# A minibinder interface with RNA polymerase subunit omega

The starting design was a helical minibinder of 94 residues that laid its second helix across the target, DNA-directed RNA polymerase subunit omega from Nitrosomonas eutropha. All structures and binding outcomes described here were computed, not measured.

Target sequence: MARITVEDCLKVIPNRFNMTLAATVRARQISVGSTPMIDAGRDKPIVIALRELAQKKYNENILNTIR

Starting design: SDETFEEAFEKTGQKIFQEAYIFLGKVKKAARLGKKVKLDEVYRKLKRLRRKLKRLLKRMKRAGASSKALRVIAKTRREAKRAMRRIKRKLAAQ

Predicted structure:
Amino acid sequence: MARITVEDCLKVIPNRFNMTLAATVRARQISVGSTPMIDAGRDKPIVIALRELAQKKYNENILNTIR
Amino acid sequence: SDETFEEAFEKTGQKIFQEAYIFLGKVKKAARLGKKVKLDEVYRKLKRLRRKLKRLLKRMKRAGASSKALRVIAKTRREAKRAMRRIKRKLAAQ
């Protein structure tokens, strides 16, 4: 199985800081009960969030949920 | 060498932020659902995370992080402080 790469995530969010923030926001959503948008398996929430980002399931606009 | 804020954050800051932000979500969910938690352990972990976030915030300021980036970390630190206050009140009531 291919692993997710930072390069794949950076294609969606080109800034490393913003990419990390977006994935972290999504990981918290998953950790508190939001349904994964992919087949999550046994992956931890942050891994799921990074896999979702690499598959373009969300984008930088998720950061707008942080007020 | 000339290290950007993003490069410095990637090495250390992202782990600190991720740990704190995700843990706070779990703490808030547990409280909302009335689940039993070890209040002493949660309080101590929040205290440690708050200190790490304070240091991260100082490092980000020195590295020239944007107001938006600083606000994200500062809000997370404030969320942790509020959670700690609620837990401290519960511990004092026992």
């Amino acid at each position: 199985m291919a692993r997710i790469t930072v390069e794949d995530c950076l294609k969606v969010i080109p800034n490393r800081f913003n990419m990390t923030l977006a994935a972290t926001v999504r990981a918290r959503q998953i950790s508190v009960g939001s349904t994964p948008m992919i087949d999550a398996g046994r992956d931890k929430p942050i891994v799921i969030a990074l896999r979702e980002l690499a598959q373009k399931k969300y984008n930088e606009n998720i950061l707008n949920t942080i007020r | 060498s000339d290290e950007t804020f993003e490069e410095a954050f990637e090495k250390t800051g992202q782990k600190i932020f991720q740990e704190a932000y995700i843990f706070l979500g779990k703490v808030k969910k547990a409280a909302r659902l009335g689940k039993k938690v070890k209040l002493d352990e949660v309080y101590r972990k929040l205290k440690r995370l708050r200190r790490k976030l304070k240091r991260l915030l100082k490092r980000m300021k020195r590295a020239g992080a944007s107001s938006k980036a600083l606000r994200v970390i500062a809000k997370t630190r404030r969320e942790a402080k509020r959670a700690m206050r609620r837990i401290k009140r519960k511990l004092a009531a026992q």

On binder helix 2, Phe17, Tyr21 and Ile22 covered a target surface formed by Leu21, Thr24, Val25, Ala27 and Arg28. Helix 1 reached target Thr20, and helix 3 reached target Phe17. From helix 4, Val72 rested against target Leu21 and Ile66, while Glu79 formed a salt bridge with target Arg28.

## Helix 2 and its flanking contacts

In round 1, Q14L+K68L improved predicted binding. Binder Gln14 had lain against target Thr20, whereas Leu14 met target Phe17 and Leu21. On helix 4, Leu68 reached target Leu63, where the lysine had found no lasting partner. Both leucines plausibly helped by covering hydrophobic surface, although their contributions were not separated. The double mutant became the parent sequence.

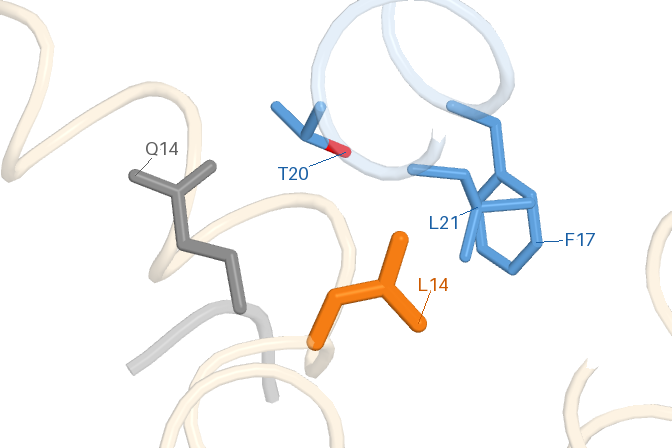
Q14L is shown with target Phe17, Thr20 and Leu21, with the old side chain gray, the new one orange and target residues blue. Dashes in these pictures mark polar contacts in a single prediction; the text counts only contacts that most of the models share.

Round 2 tested F17W, which left predicted binding essentially unchanged. The larger ring on helix 2 kept target Leu21 but traded Thr24 for Ile66, apparently an even exchange. The parent sequence kept its phenylalanine.

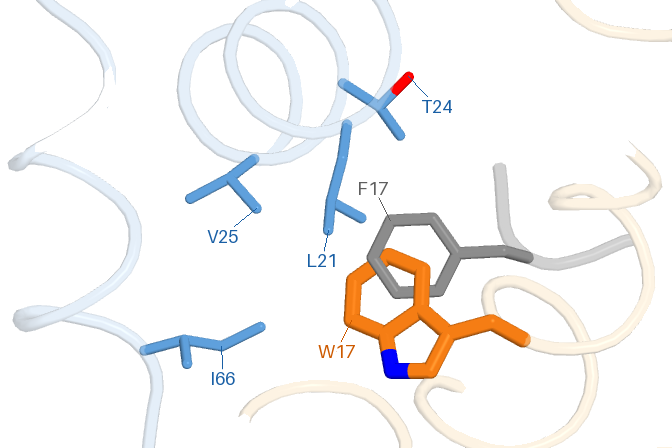
F17W is shown with target Leu21, Thr24, Val25 and Ile66.

With Y21R in round 3, the modelled interaction became far weaker. Binder Tyr21 had covered target Thr24, Val25 and Arg28 and made a backbone hydrogen bond to Arg28. Arginine held none of these contacts, and the binder shifted. A flexible cation probably suited neither the nonpolar surface nor the nearby positive charge.

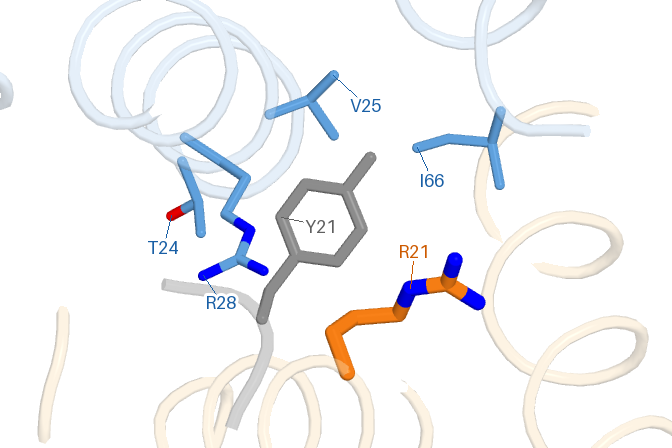
Y21R is shown with target Thr24, Val25, Arg28 and Ile66.

G25D, in round 4, underperformed by a wide margin in silico. Binder Gly25 had only grazed target Arg28 and Val32. Aspartate gained a salt bridge to that arginine, but the binder moved out of its previous position. This suggests that helix 2 had little room for a side chain here, even one of complementary charge.

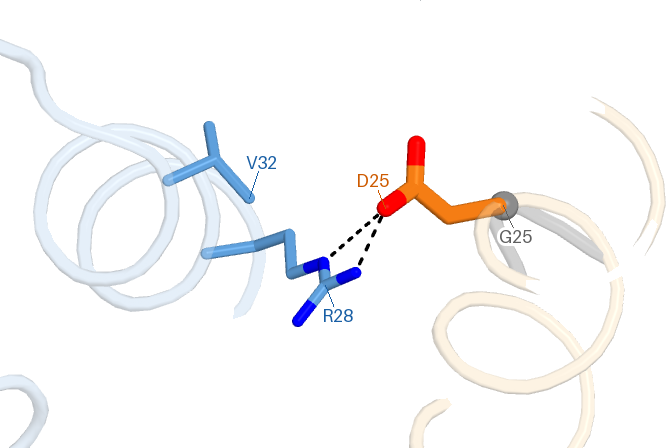
G25D is shown with target Arg28 and Val32, with the old binder overlaid on the new pose.

Round 5 combined F9Y+K75R, and the design was predicted to bind much more weakly. On helix 1, Phe9 had rested on target Thr20, which the more polar tyrosine only brushed. On helix 4, Lys75 had contacted target Ile66 and Arg67 and hydrogen-bonded to the Ile66 backbone. Arg75 moved that bond to target Arg67 and lost Ile66. The pose also changed, and the loss could not be assigned to either mutation alone.

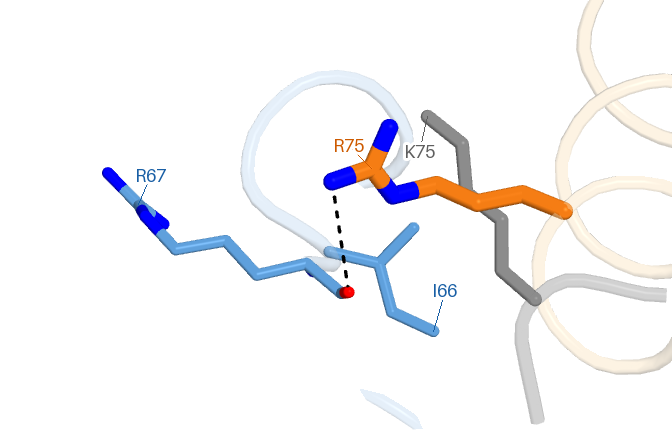
K75R is shown with target Ile66 and Arg67.

Predicted binding was sharply reduced by I22T+M60F in round 6. Binder Ile22 had sat against target Ala27 and Arg28, but the smaller, polar threonine scarcely reached Arg28. On helix 3, Phe60 kept the methionine's contact with target Phe17 and added Leu21. Lost packing at position 22, crowding by the new ring, or both may have been responsible.

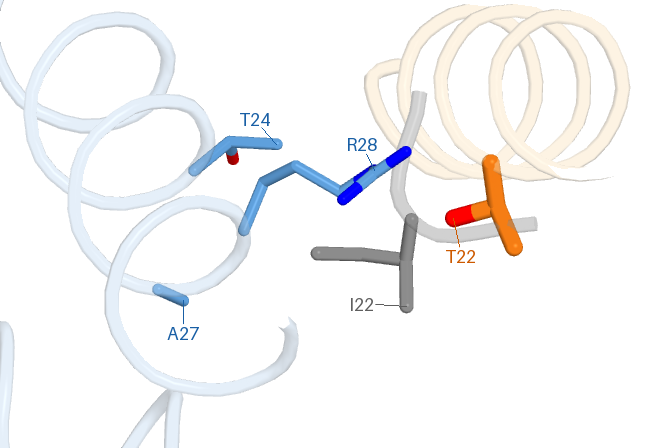
I22T is shown with target Thr24, Ala27 and Arg28.

## The N-terminal loop and the edge of helix 2

In round 7, E3W performed about as well as the parent sequence in silico and was not kept. Binder Glu3, in the loop, had formed a salt bridge with target Arg16. Tryptophan replaced this with a nonpolar contact to target Val6, with no evident net gain.

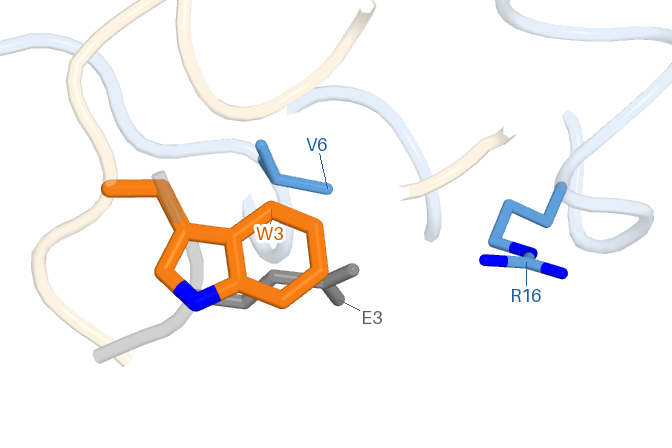
E3W is shown with target Val6 and Arg16.

L24K made the design less likely to bind, by the model, in round 8. Binder Leu24 had made only glancing contact with target Arg28, and lysine found no stable partner as the binder shifted. Added positive charge near that arginine, or poorer support of helix 2, could explain the result.

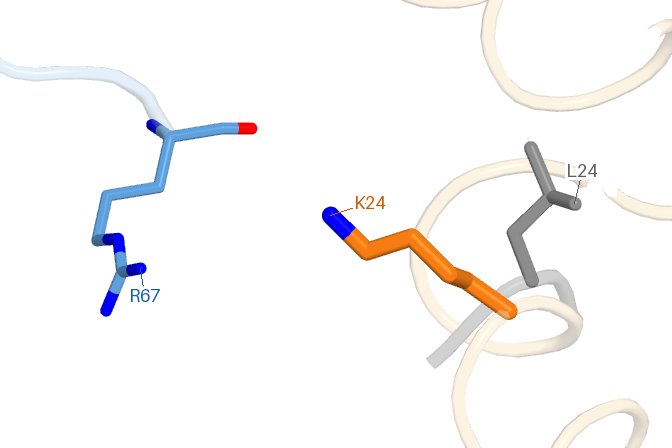
L24K is shown with target Arg67, with the old binder overlaid on the new pose.

Round 9 introduced E3A, and the modelled interaction got stronger. Alanine gave up the salt bridge to target Arg16 and made no persistent contact of its own. Elsewhere, binder Leu68 gained target Glu60, and binder Val72 gained target Leu21 and Leu63. Because tryptophan had removed the same bridge without benefit, the local contacts did not explain the improvement. E3A was carried forward.

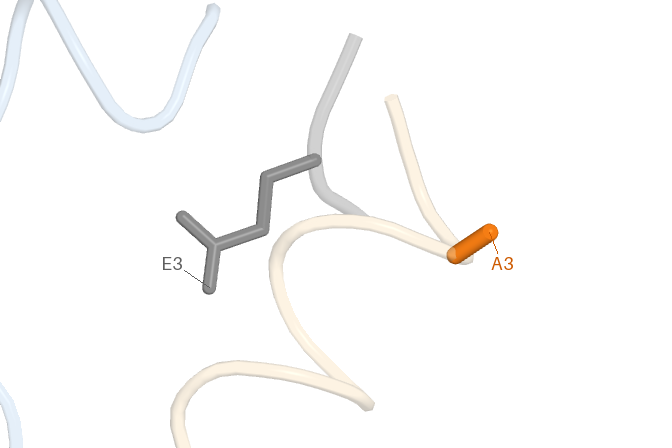
E3A is shown with the old binder overlaid on the new pose and no target residue near enough to draw.

## Helices 4 and 1 and the interface rim

V72Q reduced predicted binding in round 10. Binder Val72 had nestled among target Leu21, Leu63 and Ile66, and glutamine retained only Ile66. Its polar amide was probably a poor match for this aliphatic cluster.

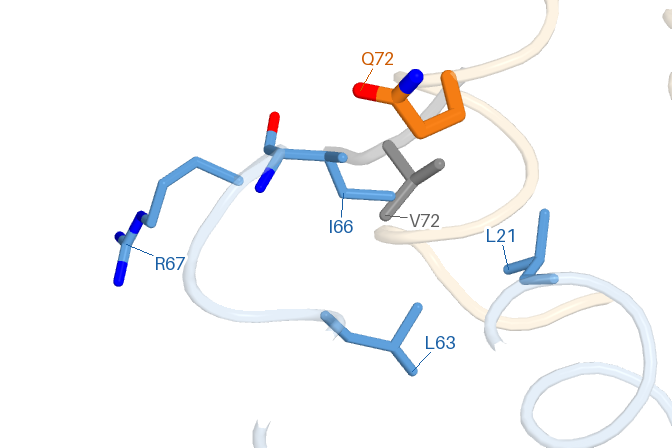
V72Q is shown with target Leu21, Leu63, Ile66 and Arg67.

In round 11, A8W underperformed the parent sequence in silico. Ala8 on helix 1 had lightly touched target Arg16, but tryptophan settled on no target residue. Nearby contacts were rearranged, with binder Phe5 losing target Ile4, Thr5 and Val6. The indole may have been too bulky for the site.

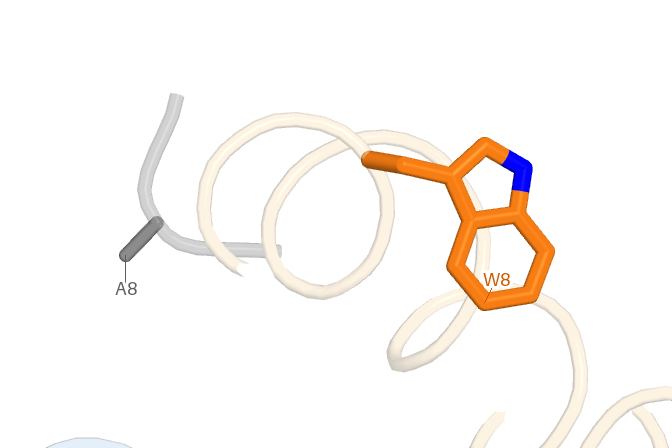
A8W is shown with the old binder overlaid on the new pose and no target residue within drawing range.

The E79D variant of round 12 was predicted to bind more weakly. Aspartate preserved the charge on helix 4 but lost the salt bridge to target Arg28, most likely because it is one methylene shorter than glutamate.

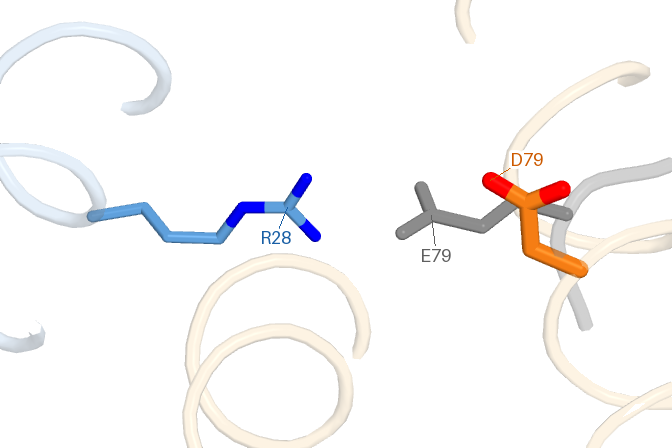
E79D is shown with target Arg28.

K26R, in round 13, made no appreciable difference to predicted binding. At this helix 2 position, lysine and arginine both merely skimmed target Val32, and no other contacts changed. Lysine was retained.

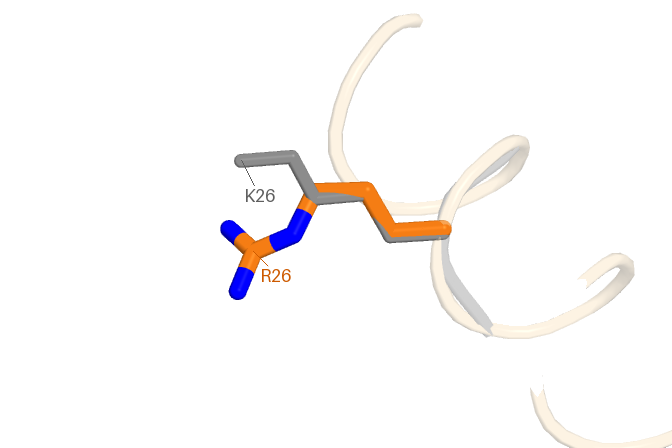
K26R is shown with no target residue close enough to draw.

In round 14, A8F outperformed the parent sequence in silico. Where alanine had hardly reached target Arg16, phenylalanine engaged target Val6, Leu10, Arg16 and Met19. Binder Phe9 also gained target Leu50, and binder Gln18 formed a hydrogen bond to target Thr24. Taken with A8W, this suggests a largely hydrophobic site that alanine underfilled and that accepted a phenyl ring more readily than an indole. A8F joined the parent sequence.

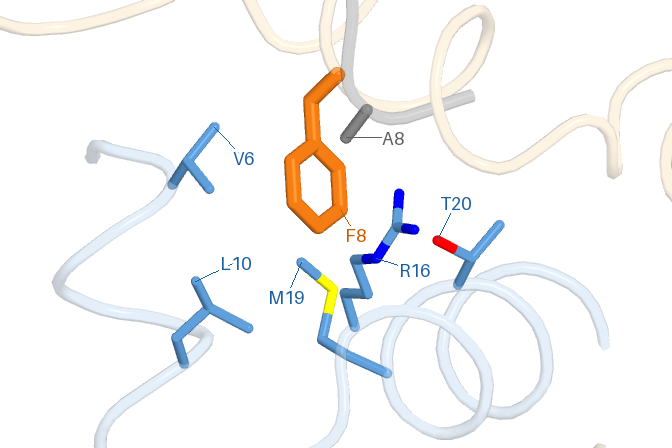
A8F is shown with target Val6, Leu10, Arg16, Met19 and Thr20.

## Aromatic contacts along the target's central helix

Round 15 paired F9Y+F17T, which greatly weakened the modelled interaction. Binder Tyr9 kept target Thr20 and Ile46 and added a hydrogen bond to the Thr20 backbone, but lost Leu50. Binder Thr17 only grazed target Leu21 and Thr24, which the phenylalanine had covered. Losing that ring was a plausible cause, but F9Y had also been part of round 5 and was never tested alone.

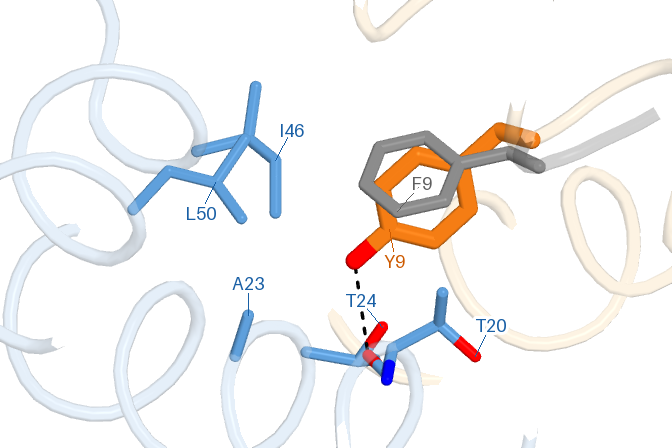
F9Y is shown with target Thr20, Ala23, Thr24, Ile46 and Leu50.

Predicted binding was about the same after Y21F in round 16. Phenylalanine preserved the contacts with target Thr24, Val25 and Arg28, including the backbone hydrogen bond, and added Ile66. Set beside Y21R, this implies that the ring mattered and the hydroxyl was dispensable. The parent sequence kept tyrosine.

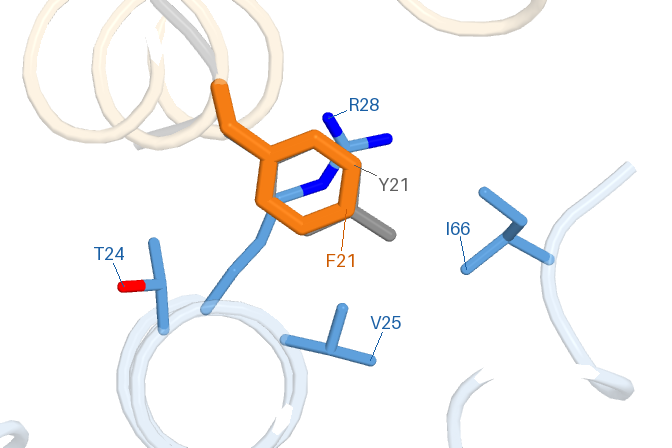
Y21F is shown with target Thr24, Val25, Arg28 and Ile66.

## The interface as a whole

The best design came from round 14 and carried E3A+A8F+Q14L+K68L. It was predicted to bind far more tightly than the starting design, with a confidently modelled interface.

Final design: SDATFEEFFEKTGLKIFQEAYIFLGKVKKAARLGKKVKLDEVYRKLKRLRRKLKRLLKRMKRAGASSLALRVIAKTRREAKRAMRRIKRKLAAQ

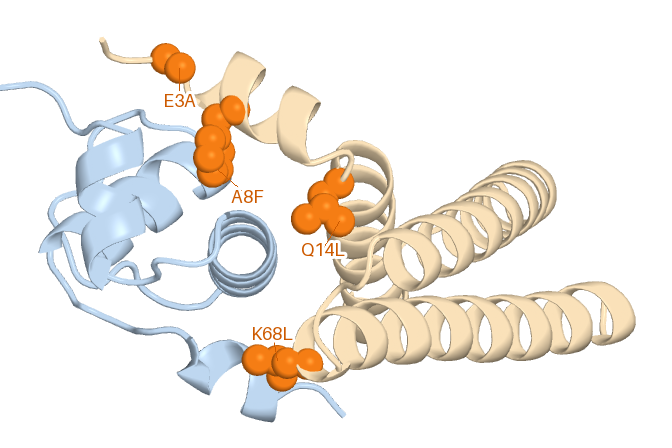
The final complex is shown with the target pale blue, the binder pale orange and side chains that differ from the start as orange spheres.

The predictions favored a broad hydrophobic face with closely fitted side chains. On binder helix 2, this meant Leu14, aromatic rings at positions 17 and 21, and Ile22, together covering the target helix from Phe17 to Arg28. On helix 1, Phe5, Phe8 and Phe9 extended the face toward target Val6, Leu10, Met19 and Leu50. On helix 4, aliphatic Leu68 and Val72 met the surface around target Leu63, Lys75 bonded to the target backbone, and position 79 needed the reach of glutamate to pair with target Arg28. Alanine was preferred at binder position 3, for reasons that remained unclear.

The predictions disfavored arginine at binder position 21, lysine at 24, aspartate at 25 or 79, glutamine at 72 and tryptophan at 8. Tyrosine at 9, threonine at 17 or 22, phenylalanine at 60 and arginine at 75 were suspect, but only on the evidence of paired mutations. Overall, the model favored filling nonpolar sites with side chains of matching size while preserving the close approach of helix 2.